Researcher: Which surface of the target does this binder cover? The target is ATPase V from Spirochaetota, possibly a single domain of it, and the binder is a 94-residue minibinder.

Target sequence: MAEIFALAEEEILIGFGMIGIKGKSVTGREDAIATFQGIVRDKTCMVDGRSIDLSDCKMLILSEDVSDMIGDELAAWQLNGAFPLIVEVPPLSGTSKQYTRLIDAVRQAIGIKIQ

Starting binder: SAAEEKYFRTQYIFAISNVTAIFKFIPIAKKLIKPNDKKKKSQFADKEKKVNKKLAKLVEALDKRDADEARKLLIDLAILLNEMLDIVAAPDSN

The predicted pose of the binder on its target:
């Protein structure tokens, strides 16, 4: 059972998988919405032909491209304040400058000087 | 070599994605702790201090291009994240 699950592009999923966070990629808006609703409402997701039980899921990570595809259903879900909590991460396509800024923000928050 | 540089760049991206999730999670989760639940606030703050220490070590590992150490620290951070989720999801202390 997973407390954290991810919907993101495959390369990002590999990174989360290395630390035990399971996930799935989606293809297109209809797949993104259906997969999202299955996770948050039905507490289940089909991964590699197997149904994953997500009853204990507390956090759902979305890449921003997936978040955009889900659209209004995501906004409606977040108003509920219910589990899973939604966290968005940048997609690979815009990543190098956004990620540099984010690391600098981490350094600043923990008191390491920015170079 | 080009293969080694691509491997490290991939590991760096993975680390940043995980750090982003943790950094965005913390303020969202804090809002779910009721203002007068001092026990949950204290437990969450203790975990947050540990997260900050691990993040400092992670930045150091990434600067040294130490992928193995970075991965160990990310696993530790994932454990702390799950513990923080458990604190938030627990019944109110009142």
């Amino acid at each position: 059972m997973a407390e954290i699950f991810a919907l993101a592009e495959e390369e990002i999923l590999i990174g989360f998988g290395m630390i035990g966070i399971k996930g799935k990629s989606v293809t297109g808006r209809e797949d993104a919405i259906a997969t999202f609703q299955g996770i948050v409402r039905d507490k289940t997701c089909m991964v590699d032909g197997r149904s994953i039980d997500l009853s204990d899921c507390k956090m759902l990570i979305l890449s921003e491209d997936v978040s955009d595809m889900i659209g209004d259903e995501l906004a409606a879900w977040q108003l509920n304040g219910a589990f899973p909590l939604i966290v968005e991460v940048p997609p690979l396509s815009g990543t190098s400058k956004q990620y540099t800024r984010l690391i600098d923000a981490v350094r600043q928050a923990i008191g390491i000087k920015i170079q | 070599s080009a293969a080694e540089e691509k491997y490290f760049r991939t590991q760096y991206i993975f680390a940043i994605s995980n750090v982003t999730a943790i950094f965005k999670f913390i303020p969202i989760a804090k809002k779910l702790i009721k203002p007068n639940d001092k026990k949950k606030k204290s437990q969450f703050a203790d975990k947050e201090k540990k997260v900050n220490k691990k993040l400092a070590k992670l930045v150091e590992a990434l600067d040294k291009r130490d992928a193995d150490e970075a991965r160990k620290l990310l696993i530790d951070l994932a454990i702390l994240l799950n513990e923080m989720l458990d604190i938030v999801a627990a019944p109110d202390s009142n």

Modeller: It covers a largely hydrophobic surface. The target contributes a helix bearing G15, F16, M18 and I19, strands bearing I4, M59 and L85, and a helical stretch from T95 to I110, with charged residues such as E3, K58 and R107 among them. All three binder helices take part. Every structure and binding outcome here is computed rather than measured. Each design is compared with the reference, meaning the best design up to that point.

Researcher: Does T10H favour binding or disfavour it?

Modeller: Neither, the predictions suggest. In the binder's first helix, T10 only grazes target E11, whereas histidine hydrogen-bonds to it. Binder Y12 and I13 also pick up target Y99 and T95, respectively. These additions bring no evident benefit, so the starting design remains the reference.

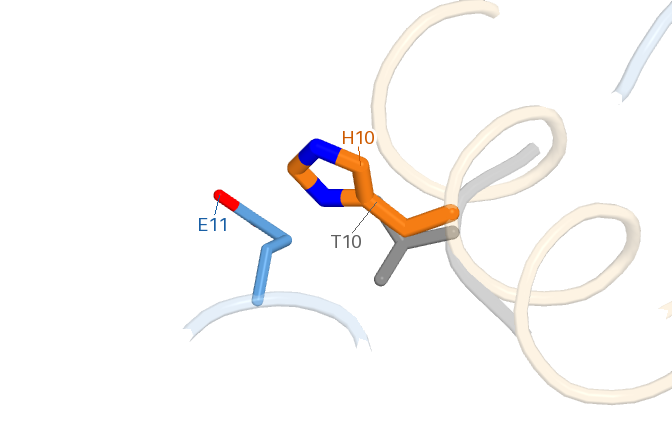
T10H beside target E11, with the old side chain in gray, the new one in orange and the target in blue. Each close-up shows one of several predicted models, with close polar atoms joined by dashes; some don't hold up in repeat predictions, and the text doesn't count them.

Researcher: With Q11L, is binding to the target tightened or loosened?

Modeller: Tightened, by the look of the prediction, and this becomes the reference. Q11, in the first helix, brushes target M18, while leucine has no stable partner. Binder Y12 and I13 gain target Y99 and T95, but they do that with T10H too, so the contacts don't explain the improvement. Leucine's preference for helices might contribute.

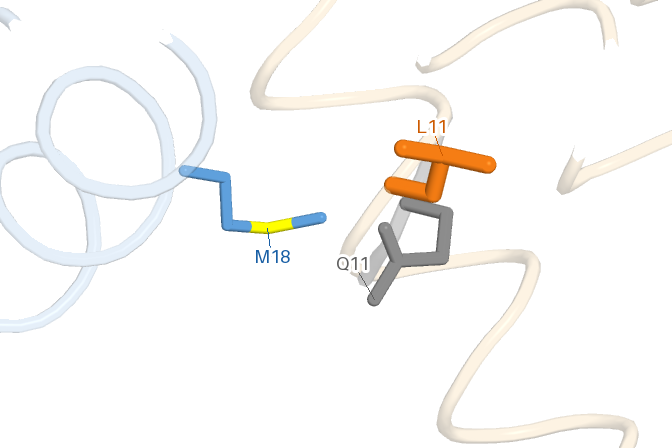
Q11L shown with target M18.

Researcher: Which better describes the D86N design: a stronger binder than the reference, or a weaker one?

Modeller: A weaker one, as modelled, so D86 stays. This third-helix aspartate lies near the like charge of target E3, which the neutral asparagine hardly touches. Removing that repulsion sounds helpful, but binder K24 loses its salt bridge to target E64, and binder V59 loses contact with target V106. Those more distant losses may outweigh any local relief.

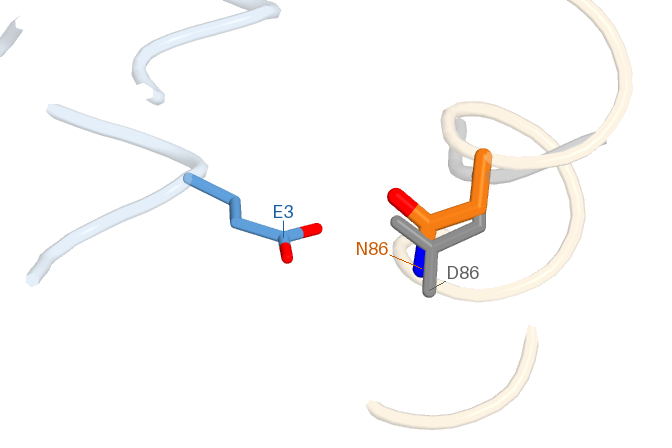
D86N shown with target E3.

Researcher: Is I75T an upgrade?

Modeller: No, more of a predicted sidegrade, and it isn't kept. I75, in the third helix, rests against target I19, which the smaller, polar threonine scarcely reaches. That particular hydrophobic contact seems to contribute little.

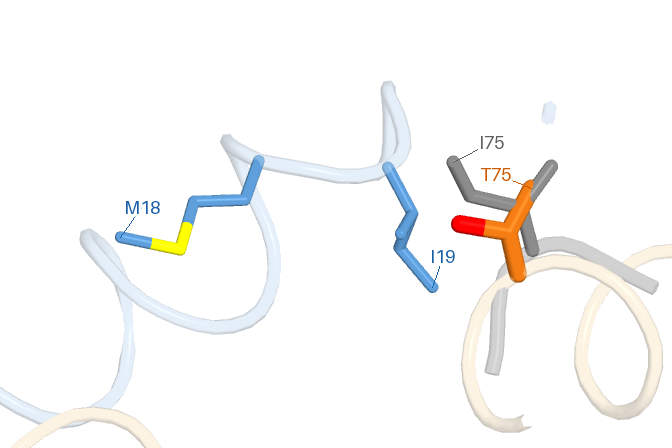
I75T shown with target M18 and I19.

Researcher: Is D92P something I'd regret ordering, binding-wise?

Modeller: Not really; predicted binding is about unchanged, and the reference stands. The position is in a loop at the binder's end, where neither aspartate nor the more rigid proline holds on to the target. Binder A78 loses contact with target I19 at no apparent cost.

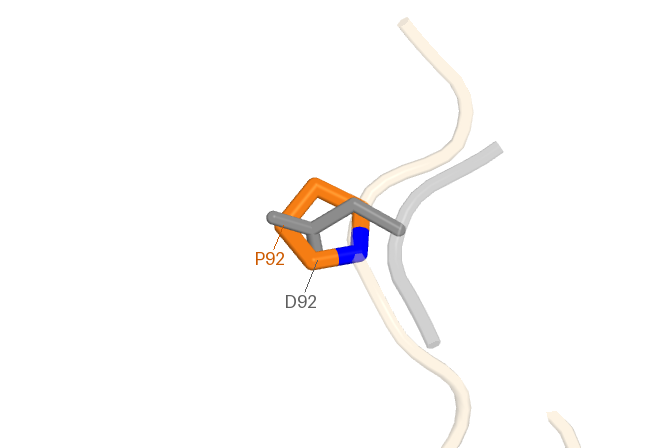
D92P, with no target residue near enough to show.

Researcher: If we introduced N82E, should we expect the binder to improve?

Modeller: Yes, improvement is expected, and N82E joins Q11L in the reference. N82, in the third helix, lies against target M1. Glutamate contacts target E3 and I4 and hydrogen-bonds to the backbone of E3. Its extra reach probably lets it accept that bond, which may more than offset putting an acid near another acid.

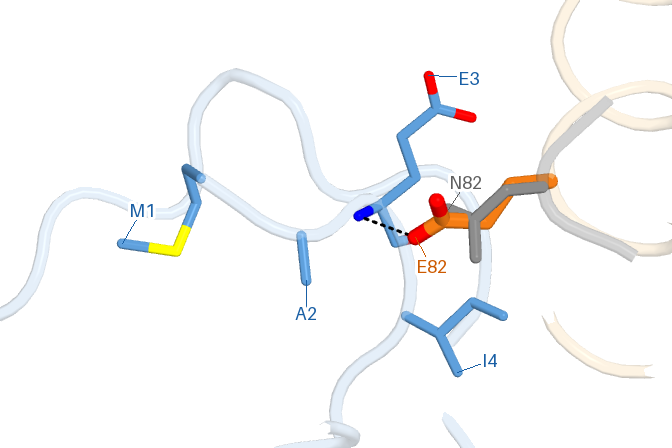
N82E shown with target M1, A2, E3 and I4.

Researcher: Does F14A favour binding or disfavour it?

Modeller: It favours it by a large predicted margin, and is carried forward. F14, in the first helix, contacts target G15, F16 and I19, while alanine keeps only G15. However, binder T10 now meets target I14 and M18, and binder L11 also meets M18. Glycine has no side chain, so another helix can approach it closely. The ring plausibly holds the two helices apart, whereas a methyl group lets them settle together.

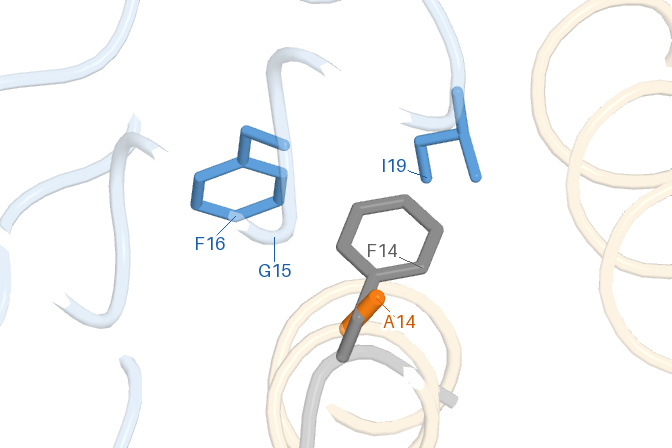
F14A shown with target G15, F16 and I19.

Researcher: With L81Y, is binding tightened or loosened?

Modeller: Greatly loosened, going by the prediction, so L81 stays. From the third helix, leucine touches both I4 and M59 on the target's strands. Tyrosine keeps only I4, and binder N18 loses target I19, although binder I28 gains target L85. A long, rigid ring with a polar tip probably fits this hydrophobic spot poorly.

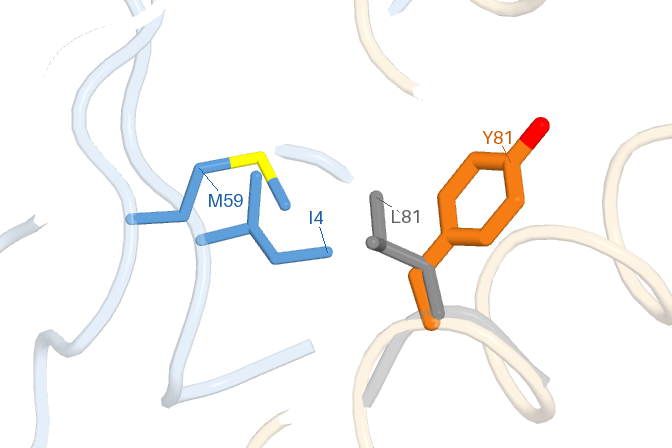
L81Y shown with target I4 and M59.

Researcher: Is the T10S design a stronger binder than the reference, or a weaker one?

Modeller: Neither; it is predicted to bind equivalently, and T10 stays. Threonine contacts target I14 and M18, while serine, a methyl group smaller, keeps only M18. Binder K24 regains its salt bridge to target E64. The changes may cancel, or both may be minor.

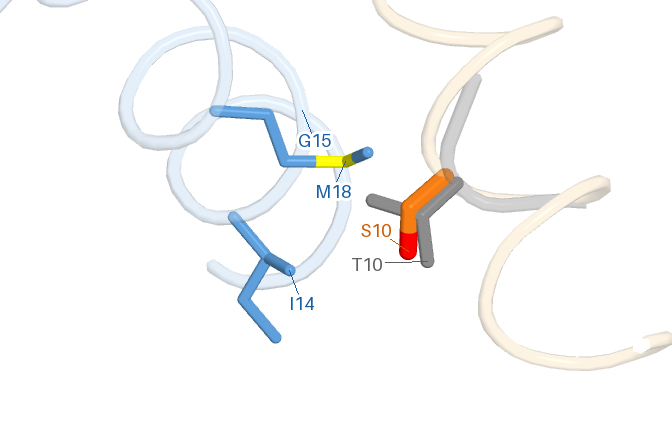
T10S shown with target I14, G15 and M18.

Researcher: Is F23S an upgrade?

Modeller: No, it is modelled as a sidegrade and isn't adopted. F23, in the first helix, covers target A105, V106 and A109. Serine instead hydrogen-bonds to the backbone of A109 and touches target I112 and K113. Nearby contacts shift too: binder Y12 gains target L102 and I103, binder I16 trades target Q98 and Y99 for A105, and binder V19 loses target L102. This rearrangement may compensate for the missing ring.

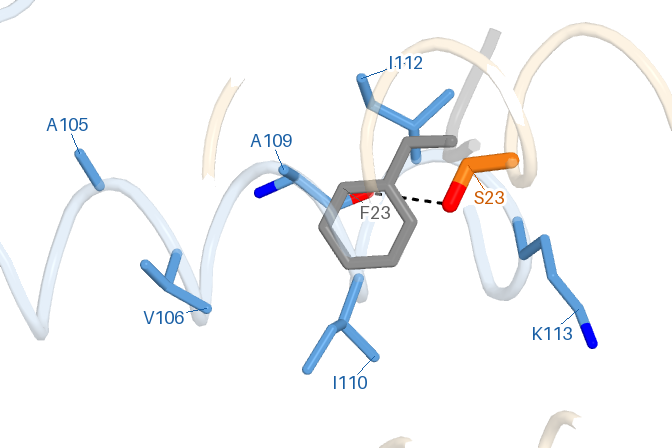
F23S shown with target A105, V106, A109, I110, I112 and K113.

Researcher: Would I regret ordering the binder with L85Y?

Modeller: Probably; predicted binding gets far worse, so the leucine stays. Binder L85, one helical turn from L81, nestles against target I4, K58 and M59. With tyrosine, no reliable bound arrangement emerges, so its contacts can't be described. Crowding is a reasonable guess, given the similar outcome at binder position 81.

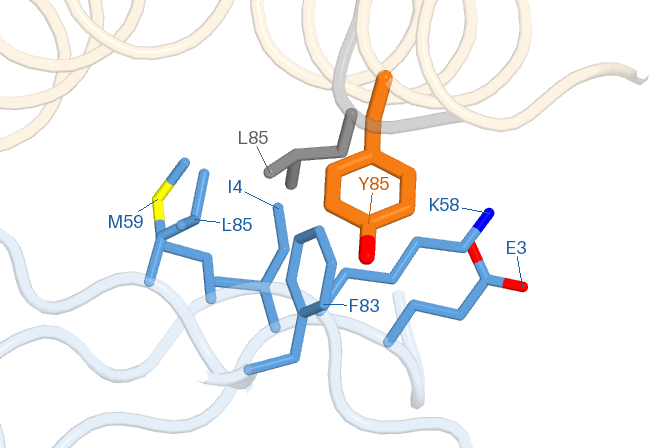
Binder L85Y shown with target E3, I4, K58, M59, F83 and L85.

Researcher: If we introduced S17L, should we expect an improvement?

Modeller: No, expect no meaningful change; S17 stays. This first-helix serine touches target F16, and leucine adds target I12, V89 and P90. Binder V88 also gains target F83, but binder I13 loses target E11 and I12, and binder I16 loses target Q98. The larger side chain seems to gain contacts at its neighbours' expense.

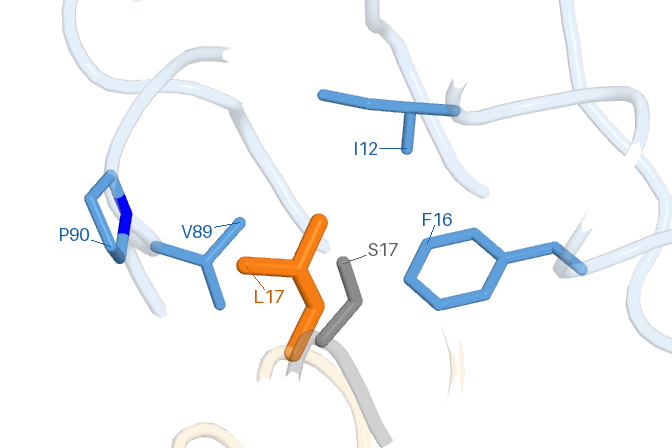
S17L shown with target I12, F16, V89 and P90.

Researcher: Does I75F favour binding or disfavour it?

Modeller: Neither, it seems from the prediction, so the reference holds. Phenylalanine keeps isoleucine's contact with target I19 and adds target M1. Since threonine also makes little difference, this position appears tolerant of both size and polarity.

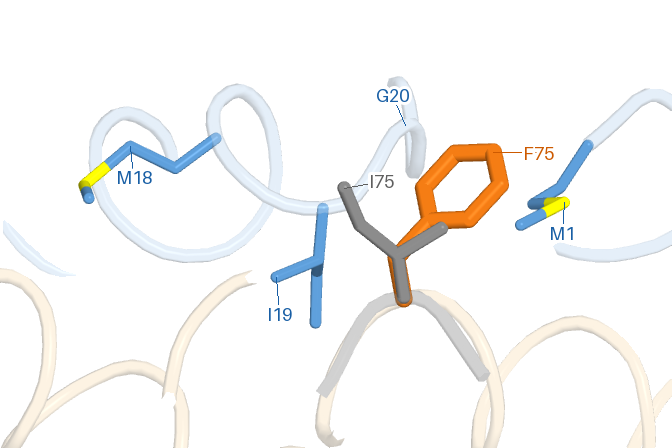
I75F shown with target M1, M18, I19 and G20.

Researcher: Does R71Q tighten binding or loosen it?

Modeller: Seemingly neither, as computed, and R71 stays. From the third helix, both side chains hydrogen-bond to the backbone of target M18, which suggests that the positive charge is dispensable. Elsewhere, binder V59 gains target R107, while binder I16 and F23 lose target Q98 and A105, respectively.

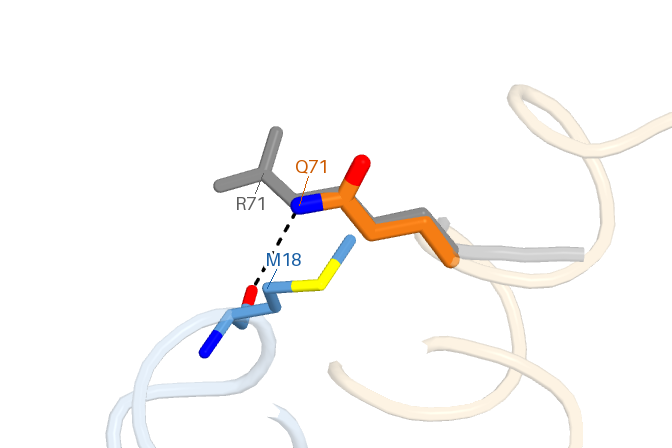
R71Q shown with target M18.

Researcher: Which describes the K24W design: stronger than the reference, or weaker?

Modeller: Weaker in the predictions, so K24 stays. This first-helix lysine lies along target V87 and E88 and hydrogen-bonds to the backbone of E88. Tryptophan loses the bond and only skims both residues. Binder V59 and V88 gain contacts, but binder I16, F23 and N52 lose target Q98, A105 and I110, respectively. A flexible chain with a donor at its tip probably reaches that backbone more easily than a bulky ring does.

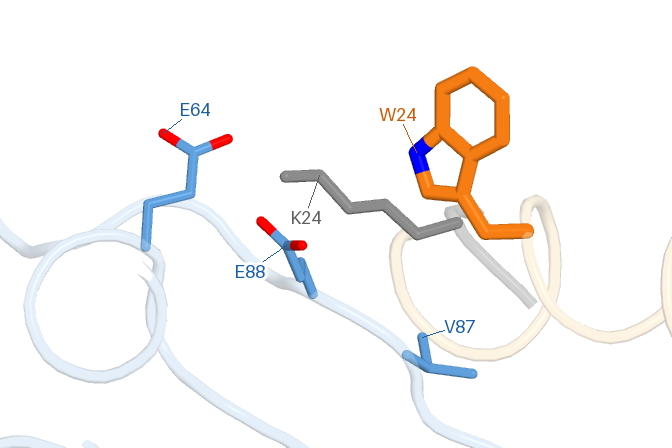
K24W shown with target E64, V87 and E88.

Researcher: Is L11V an upgrade?

Modeller: No, a sidegrade is predicted, and L11 stays. Leucine now rests on target M18, which the shorter valine only brushes, and binder I16 loses target Q98. Close contact with M18 thus looks optional here. Valine also favours helices less, so helix preference alone is a doubtful explanation for Q11L.

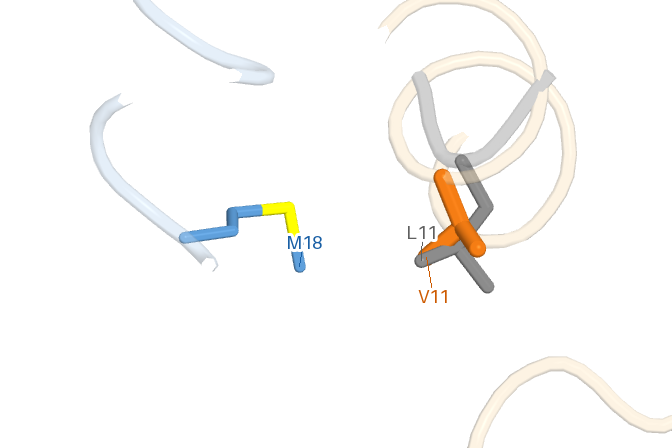
L11V shown with target M18.

Researcher: Is I79E something I'd regret ordering?

Modeller: Not really; computed binding is much the same, and I79 stays. Both side chains reach from the third helix to target M1. Glutamate's methylene groups may supply enough nonpolar surface for this contact at the end of the target chain.

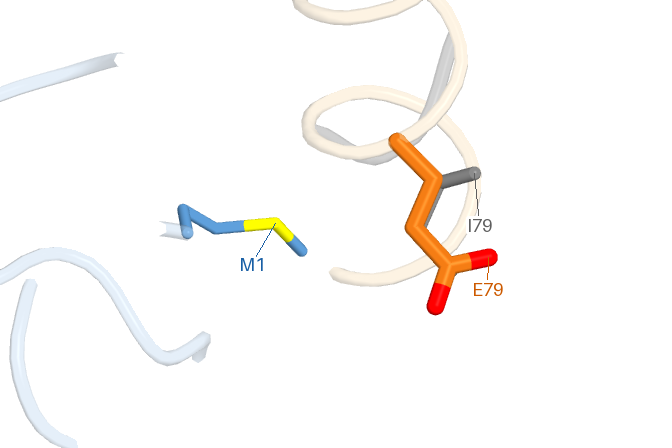
I79E shown with target M1.

Researcher: Which design ranks best overall?

Modeller: The one carrying Q11L/F14A/N82E. It is predicted to bind far better than the start, and its interface is modelled with confidence.

Its sequence: SAAEEKYFRTLYIAAISNVTAIFKFIPIAKKLIKPNDKKKKSQFADKEKKVNKKLAKLVEALDKRDADEARKLLIDLAILLEEMLDIVAAPDSN

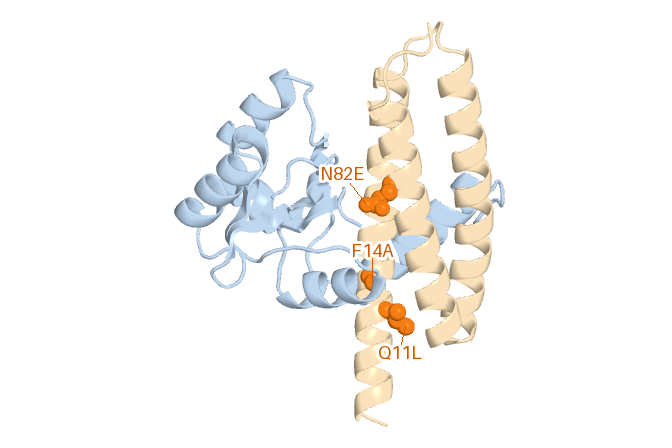
The whole final complex, with the target in pale blue, the binder in pale orange and the side chains of Q11L/F14A/N82E as orange spheres.

Researcher: What does this target want from a binder?

Modeller: The predictions favour a small side chain at binder position 14, opposite target G15, and leucines at binder positions 81 and 85, against target I4 and M59. They also favour flexible polar side chains that reach the target's backbone: binder E82 at target A2 and E3, and binder K24 at target E88. At binder position 11, leucine is preferred to glutamine, and valine does about as well as leucine. Aspartate is preferred to asparagine at binder position 86, where the best design has a salt bridge to target K58.

The substitutions at binder positions 10, 17, 23, 71, 75, 79 and 92 leave predicted binding about the same, even when they add contacts. What the predictions argue against is neutralising binder D86 with asparagine, or placing large aromatic rings at binder positions 14, 24, 81 and 85, however hydrophobic the target's surface looks.